# Fitting a helical minibinder to a DUF1798 protein

This site on a DUF1798 family protein from Listeriaceae mixes exposed aromatic and aliphatic side chains with charged helical faces and polar loops. A binder has to cover the greasy surface without stripping water from polar groups it cannot satisfy. Our 66-residue minibinder approaches with its first and third helices.

Target sequence: MSEIQDVTLVMLRHNEAIWELYLANQAEQQTFDFYKDMKPFVDGVKETCDLWLSLVIPWVRTARPTYLGESQLQQVADNIQMIAVSAFNGKSFYKHFNDHYQSVDYTLKRVMEKAP

Starting binder: STQKERDEINAREFKRLIKYQISSPVFSEKERKKFRKKLKKLVKAGDLEGLFKHMEKLNKLIRENE

The two are predicted to dock like this:
């Protein structure tokens, strides 16, 4: 499995953790500590996004895989970071949250299929 | 993206979520005005922890008054 695939799997795991956190808070809203809970979670997602982009952006520029573009991959990183924040408040825009979760999941799976 | 750019994205998402919360029918217009004023101050200061706490407080108030 390539380095791109390894880090893309970590991105997929983040997206699933975000989804699970949102659903748990939707059912029964929990109280969180910014420094103990929220910041480490969001920073972890951000760290993975930085590494992932450093790998996938050069790859798409060189290999030019079909239906995958640089702006689309940047949008994945933006969207997953947005919903990582939203997950802490289960009363946030469900349609907005769900659309971003699904979009991130879809594109990450396409990267898994096409990565060397 | 830089740390600054990512902090700006997080701040933007907090702002969007809090604006949605403030629009809740459980609040009077006087309360909404107060919450918007606090939101504006926190965004101007770049206070991510303050934004998070404001979001949590509003969520609690909404759930308590449903």
């Amino acid at each position: 499995m390539s380095e791109i695939q390894d880090v893309t799997l970590v991105m997929l795991r983040h997206n699933e953790a975000i989804w699970e956190l949102y659903l748990a808070n939707q059912a029964e809203q929990q109280t969180f500590d910014f420094y103990k809970d929220m910041k480490p979670f969001v920073d972890g997602v951000k760290e993975t996004c930085d590494l992932w982009l450093s790998l996938v952006i050069p790859w798409v520029r060189t290999a030019r895989p079909t239906y995958l573009g640089e702006s689309q991959l940047q949008q994945v990183a933006d969207n997953i970071q947005m919903i990582a924040v939203s997950a802490f408040n289960g009363k946030s825009f469900y349609k907005h949250f769900n659309d971003h979760y699904q979009s991130v999941d879809y594109t990450l799976k396409r990267v898994m299929e096409k990565a060397p | 993206s830089t740390q600054k750019e990512r902090d700006e994205i997080n701040a933007r998402e907090f702002k969007r979520l809090i604006k949605y919360q403030i629009s809740s029918p459980v609040f009077s217009e006087k309360e909404r005005k107060k919450f918007r004023k606090k939101l504006k101050k926190l965004v101007k200061a770049g206070d991510l922890e303050g934004l998070f706490k404001h979001m949590e407080k509003l969520n609690k108030l909404i759930r308590e008054n449903e």

At the start, binder helix 1 lies against target Met38, Lys46, Met82 and Val85, while helix 3 follows the target loops bearing Phe34 and Asn89. Every structure and binding effect here is computed, not measured. Each variant is built on and compared with the reference, the best design so far.

## 1. p.Phe52Tyr/p.Met55Val

The p.Phe52Tyr/p.Met55Val variant is predicted to perform far worse than the starting reference. Binder Phe52 normally sits among target Phe32, Phe34, Met38 and Phe88, with binder Met55 against target Asn89. The variant cannot be placed reliably. Burying a hydroxyl may be costly, as may putting β-branched valine in a helix, but the effects are not separated.

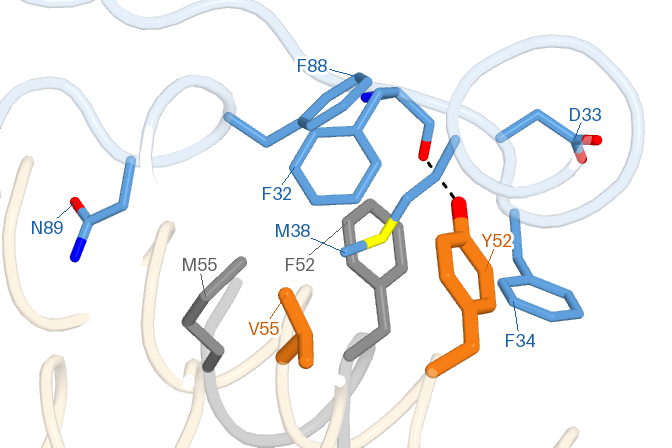
The p.Phe52Tyr/p.Met55Val mutations near target Phe32, Phe34, Met38 and Asn89, with old side chains gray, new ones orange and target residues blue. Dashes in these pictures mark polar contacts in a single prediction; a bond that most other predictions lack is treated as absent in the text.

## 2. p.Phe14Glu

Adding p.Phe14Glu should make predicted binding much weaker. Binder Phe14, on helix 1, rests on target Met38 and Val85, and with glutamate no convincing complex emerges. Presumably this nonpolar patch cannot repay the desolvation of a carboxylate.

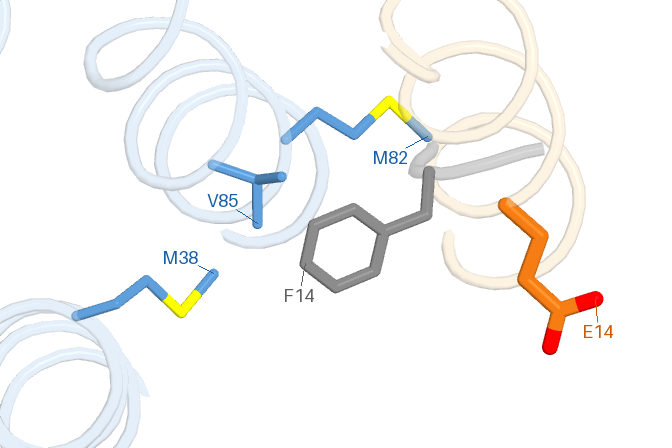
The p.Phe14Glu variant overlaid on the reference pose, near target Met38, Met82 and Val85.

## 3. p.Arg6Glu/p.Glu49Val

If p.Arg6Glu/p.Glu49Val is introduced, binding is expected to weaken sharply. Binder Arg6 lies along target Lys46, and binder Glu49 against target Phe34 and Tyr35. With the variant's orientation uncertain, we cannot apportion the loss between charge reversal and shorter reach.

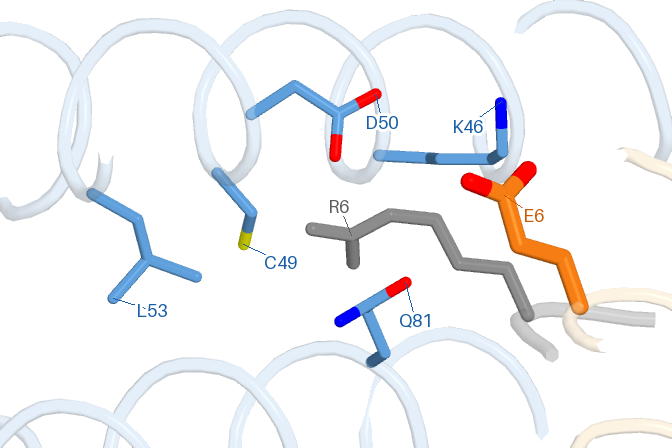
The p.Arg6Glu mutation overlaid on the reference pose, near target Lys46, Asp50 and Gln81.

## 4. p.Asn10Leu

The binder with p.Asn10Leu is a far stronger predicted hit than the reference. On helix 1, Asn10 only grazes target Val42 and Val85, whereas leucine settles against target Phe34 and Met38. Replacing an underused amide with hydrocarbon probably extends the nonpolar interface. Binder Leu17 also gains target Met82, and binder Gln21 hydrogen-bonds to target Ser92. This variant becomes the reference.

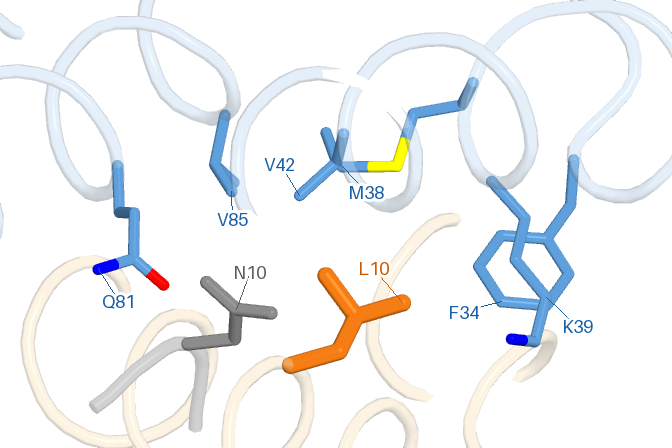
The p.Asn10Leu mutation among target Phe34, Met38, Val42 and Val85.

## 5. p.Asn59Gln/p.Arg63Tyr

Modelling p.Asn59Gln/p.Arg63Tyr suggests poorer binding. Late in binder helix 3, Asn59 hydrogen-bonds to target Gln29 and Ser92, and Arg63 to the target backbone at Asn25 and Gln26. Both replacements touch target Lys91, and glutamine retains target Asn89, but those hydrogen bonds disappear. Either mutation could be responsible.

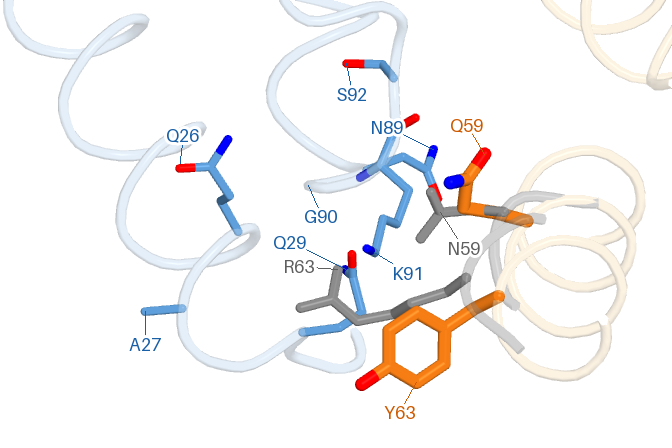
The p.Asn59Gln/p.Arg63Tyr mutations beside target Gln29, Asn89, Lys91 and Ser92.

## 6. p.Tyr20Met

The p.Tyr20Met variant is computed to perform on par with the reference and is not kept. Methionine covers target Phe93 and His96 just as tyrosine does, so a ring seems unnecessary at this helix 1 position.

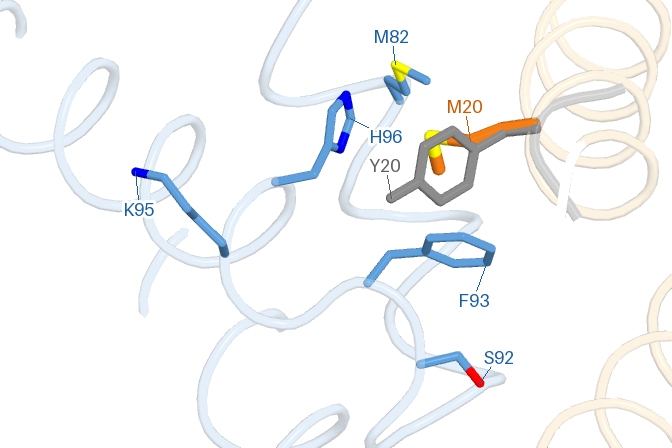
The p.Tyr20Met mutation beside target Phe93 and His96.

## 7. p.Phe14Trp

Adding p.Phe14Trp is predicted to make binding much weaker. Tryptophan keeps the reference's contacts with target Phe34, Met38 and Val85, but other helix 1 contacts lapse, including the salt bridge from binder Arg6 to target Glu47. The larger ring may shift the helix.

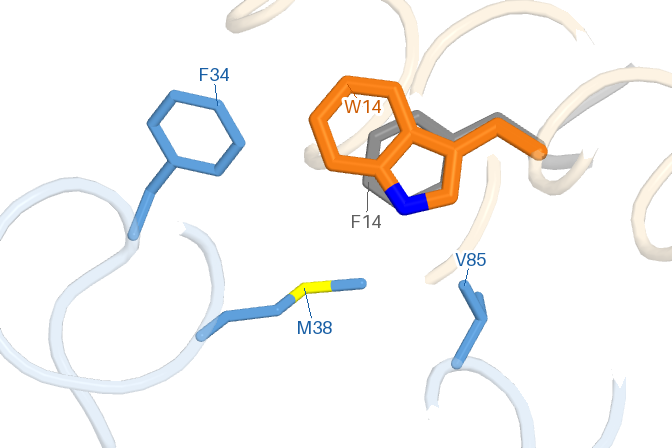
The p.Phe14Trp mutation against target Phe34, Met38 and Val85.

## 8. p.Asn59Asp

If p.Asn59Asp is introduced, modelled binding weakens. Aspartate preserves the hydrogen bonds to target Gln29 and Ser92, so local contacts do not explain the result. Elsewhere, binder Met55 loses target Val85, and binder Arg63 releases the backbone of target Gln26.

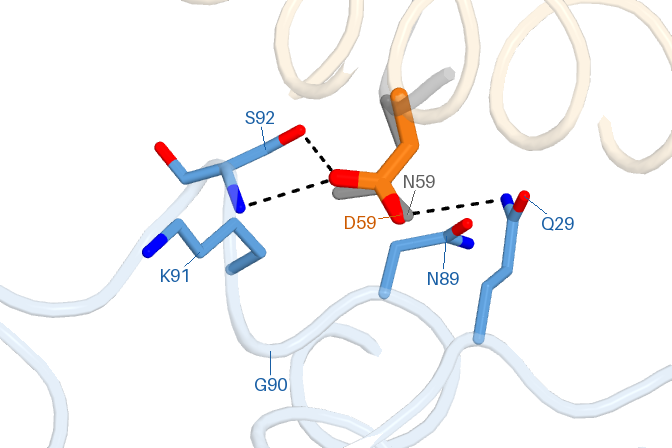
The p.Asn59Asp mutation near target Gln29, Asn89 and Ser92.

## 9. p.Met55Phe

The binder with p.Met55Phe is a far weaker predicted hit. From helix 3, methionine reaches target Val85, Asn89 and Phe93, of which phenylalanine retains only Asn89. Binder Gln21 also loses target Ser92. A rigid ring probably fits this space less well than a flexible chain.

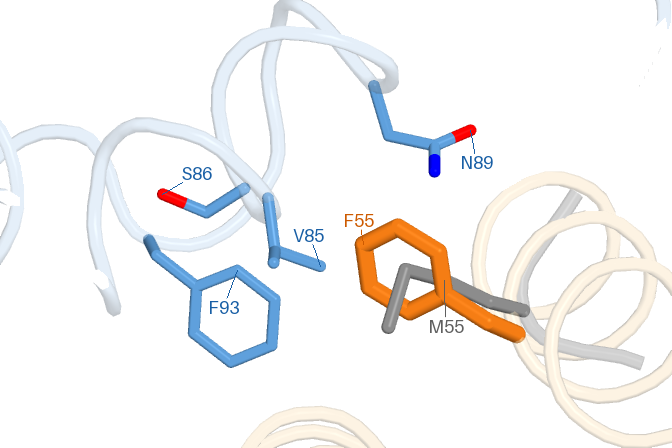
The p.Met55Phe mutation among target Val85, Asn89 and Phe93.

## 10. p.Arg63Leu

Modelling p.Arg63Leu suggests essentially unchanged binding, and the reference stands. Leucine stays against target Lys91 while giving up target Gln29 and the backbone hydrogen bonds. These therefore look dispensable, which points to binder Gln59, or the tyrosine itself, as the trouble in variant 5.

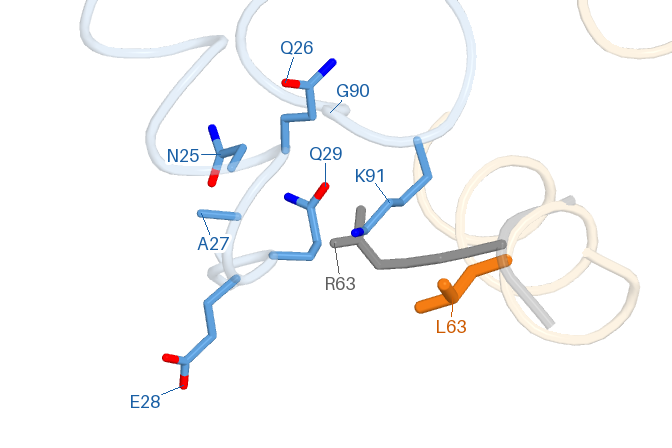
The p.Arg63Leu mutation near target Asn25, Gln26, Gln29 and Lys91.

## 11. p.Glu49Gly/p.Glu56Ile

The p.Glu49Gly/p.Glu56Ile variant is predicted to fare far worse than the reference. Binder Glu49 leans on target Phe34 and Tyr35, whereas glycine merely brushes Phe34. Binder position 56 makes only glancing contact before and after. Lost packing and a glycine-weakened helix are plausible causes, though isoleucine may contribute.

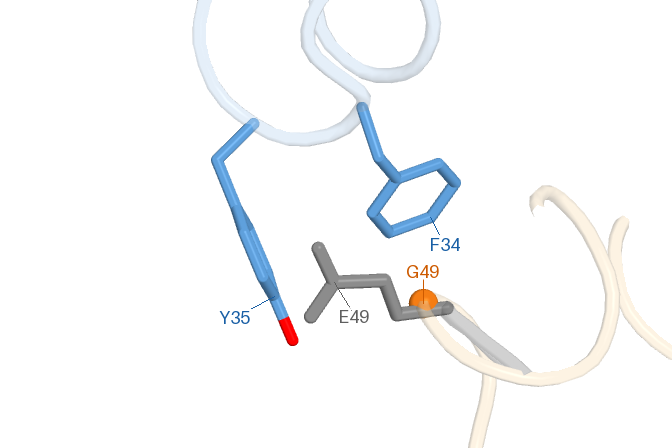
The p.Glu49Gly mutation beside target Phe34 and Tyr35.

## 12. p.Arg6Tyr/p.Ile62Leu

Adding p.Arg6Tyr/p.Ile62Leu is expected to loosen binding greatly. Binder Arg6 forms salt bridges with target Asp43 and Glu47. Tyrosine hydrogen-bonds to Asp43 but offers no countercharge. Binder position 62 loses its faint contact with target Ser92. The missing charge is a likely factor, although it is not isolated.

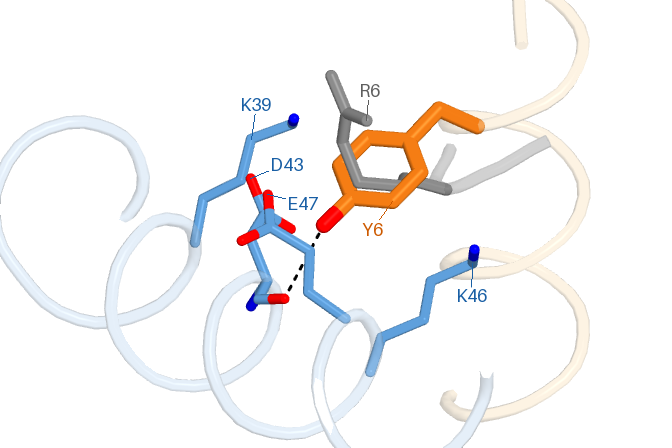
The p.Arg6Tyr mutation near target Asp43, Lys46 and Glu47.

## 13. p.Leu17Asp

If p.Leu17Asp is introduced, predicted binding stays about the same, and the reference is retained. Binder Leu17 covers target Met82, Val85, Ser86 and Phe93. Aspartate trades that packing for a hydrogen bond to Ser86, which may partly compensate, though the contacts do not fully explain such tolerance.

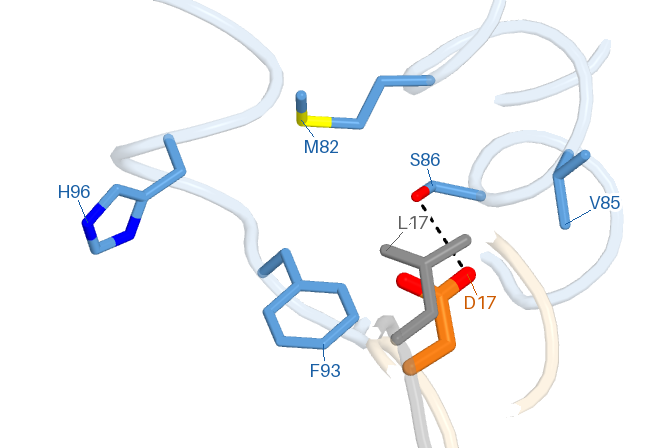
The p.Leu17Asp mutation among target Met82, Val85, Ser86 and Phe93.

## 14. p.Leu48Arg/p.Glu49Leu

The binder with p.Leu48Arg/p.Glu49Leu is computed to be a much weaker hit. Both original helix 3 residues contact target Phe34, and Glu49 also meets target Tyr35. The variant has no dependable binding mode. Arginine may suit this aromatic surface poorly, but neither mutation is tested alone.

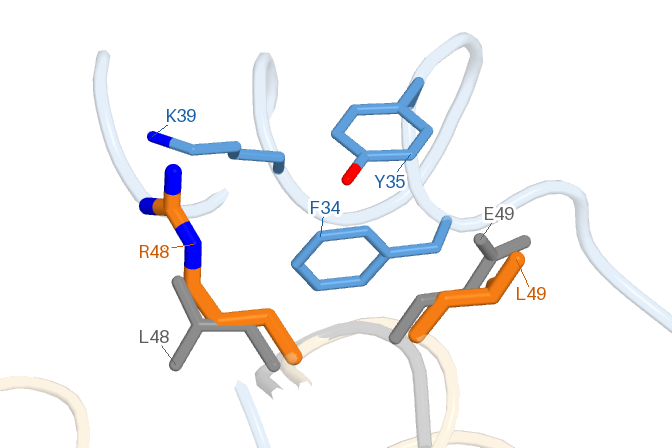
The p.Leu48Arg/p.Glu49Leu variant overlaid on the reference pose, near target Phe34, Tyr35 and Lys39.

## 15. p.Ile9Thr/p.Glu13Leu

Modelling p.Ile9Thr/p.Glu13Leu suggests better binding. On binder helix 1, Thr9 keeps isoleucine's contact with target Lys46. Leu13 retains target Met82 and Val85 and adds Gln81. Hydrocarbon probably suits that surface better than a carboxylate does, but the gain belongs to the pair. Both mutations join p.Asn10Leu in the new reference.

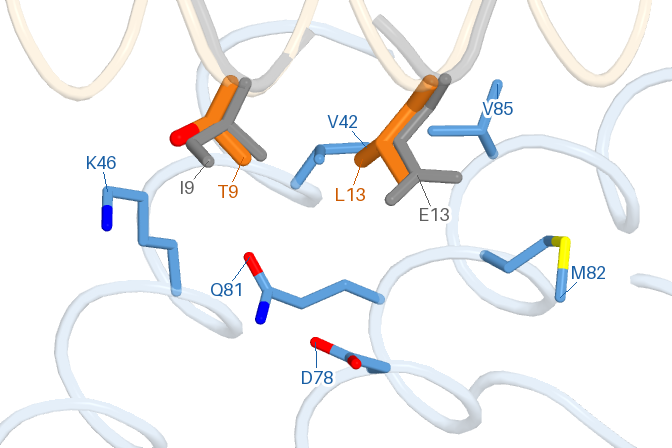
The p.Ile9Thr/p.Glu13Leu mutations near target Lys46, Gln81, Met82 and Val85.

## 16. p.Arg16Glu/p.Asn59Asp

The p.Arg16Glu/p.Asn59Asp variant is predicted to roughly match the reference and is not kept. Binder Glu16 still touches target Met82 but brings like charge near target Asp78, which gains a salt bridge from binder Arg12. Binder Asp59 holds target Ser92 but loses Gln29. Since p.Asn59Asp alone is unfavorable in variant 8, the new bridge or the changed background may offset it.

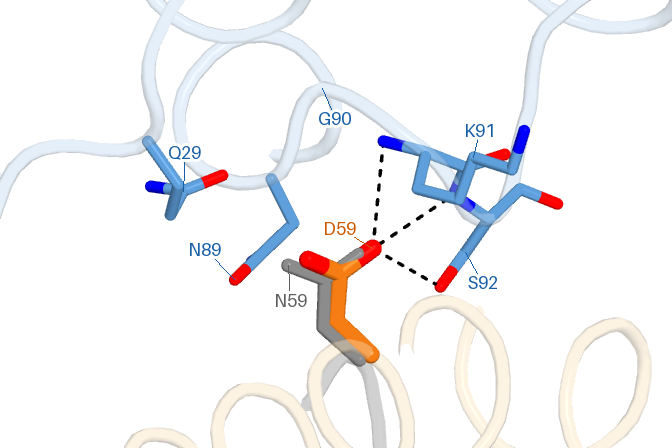
The p.Asn59Asp mutation beside target Gln29, Asn89, Lys91 and Ser92.

## What this target wants

The best design is variant 15, carrying p.Ile9Thr/p.Asn10Leu/p.Glu13Leu. Its interface is modelled confidently, and its predicted binding is far better than the start's.

Final binder: STQKERDETLARLFKRLIKYQISSPVFSEKERKKFRKKLKKLVKAGDLEGLFKHMEKLNKLIRENE

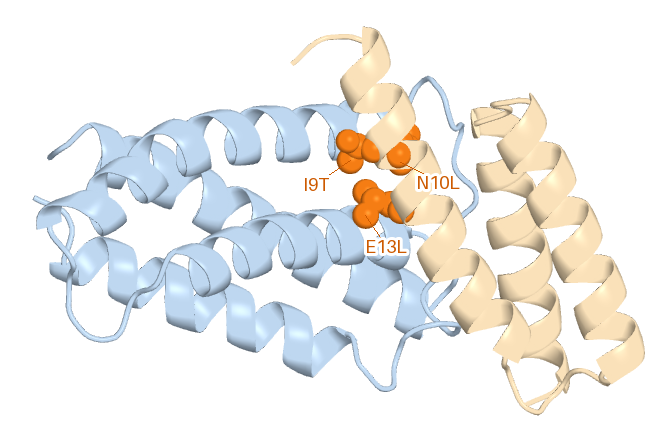
The final complex, with the target pale blue, the binder pale orange and side chains that differ from the start as orange spheres.

The predictions favor a nonpolar stripe on binder helix 1, with Leu10, Leu13 and Phe14 covering target Phe34, Met38, Val42, Met82 and Val85. The cleanest evidence supports leucine at 10 and phenylalanine at 14, where both glutamate and tryptophan are costly. On binder helix 3, they favor flexible Met55 and neutral, hydrogen-bonding Asn59.

Paired mutations suggest, less firmly, keeping binder Leu48, Glu49 and Phe52 around target Phe34, and binder Arg6 opposite target Asp43 and Glu47. Binder positions 17, 20 and 63 tolerate aspartate, methionine and leucine respectively, so a visible contact need not be essential. Above all, the predictions favor filling the nonpolar center with side chains that fit, while avoiding added charge or bulk at binder position 14 and a rigid ring at 55.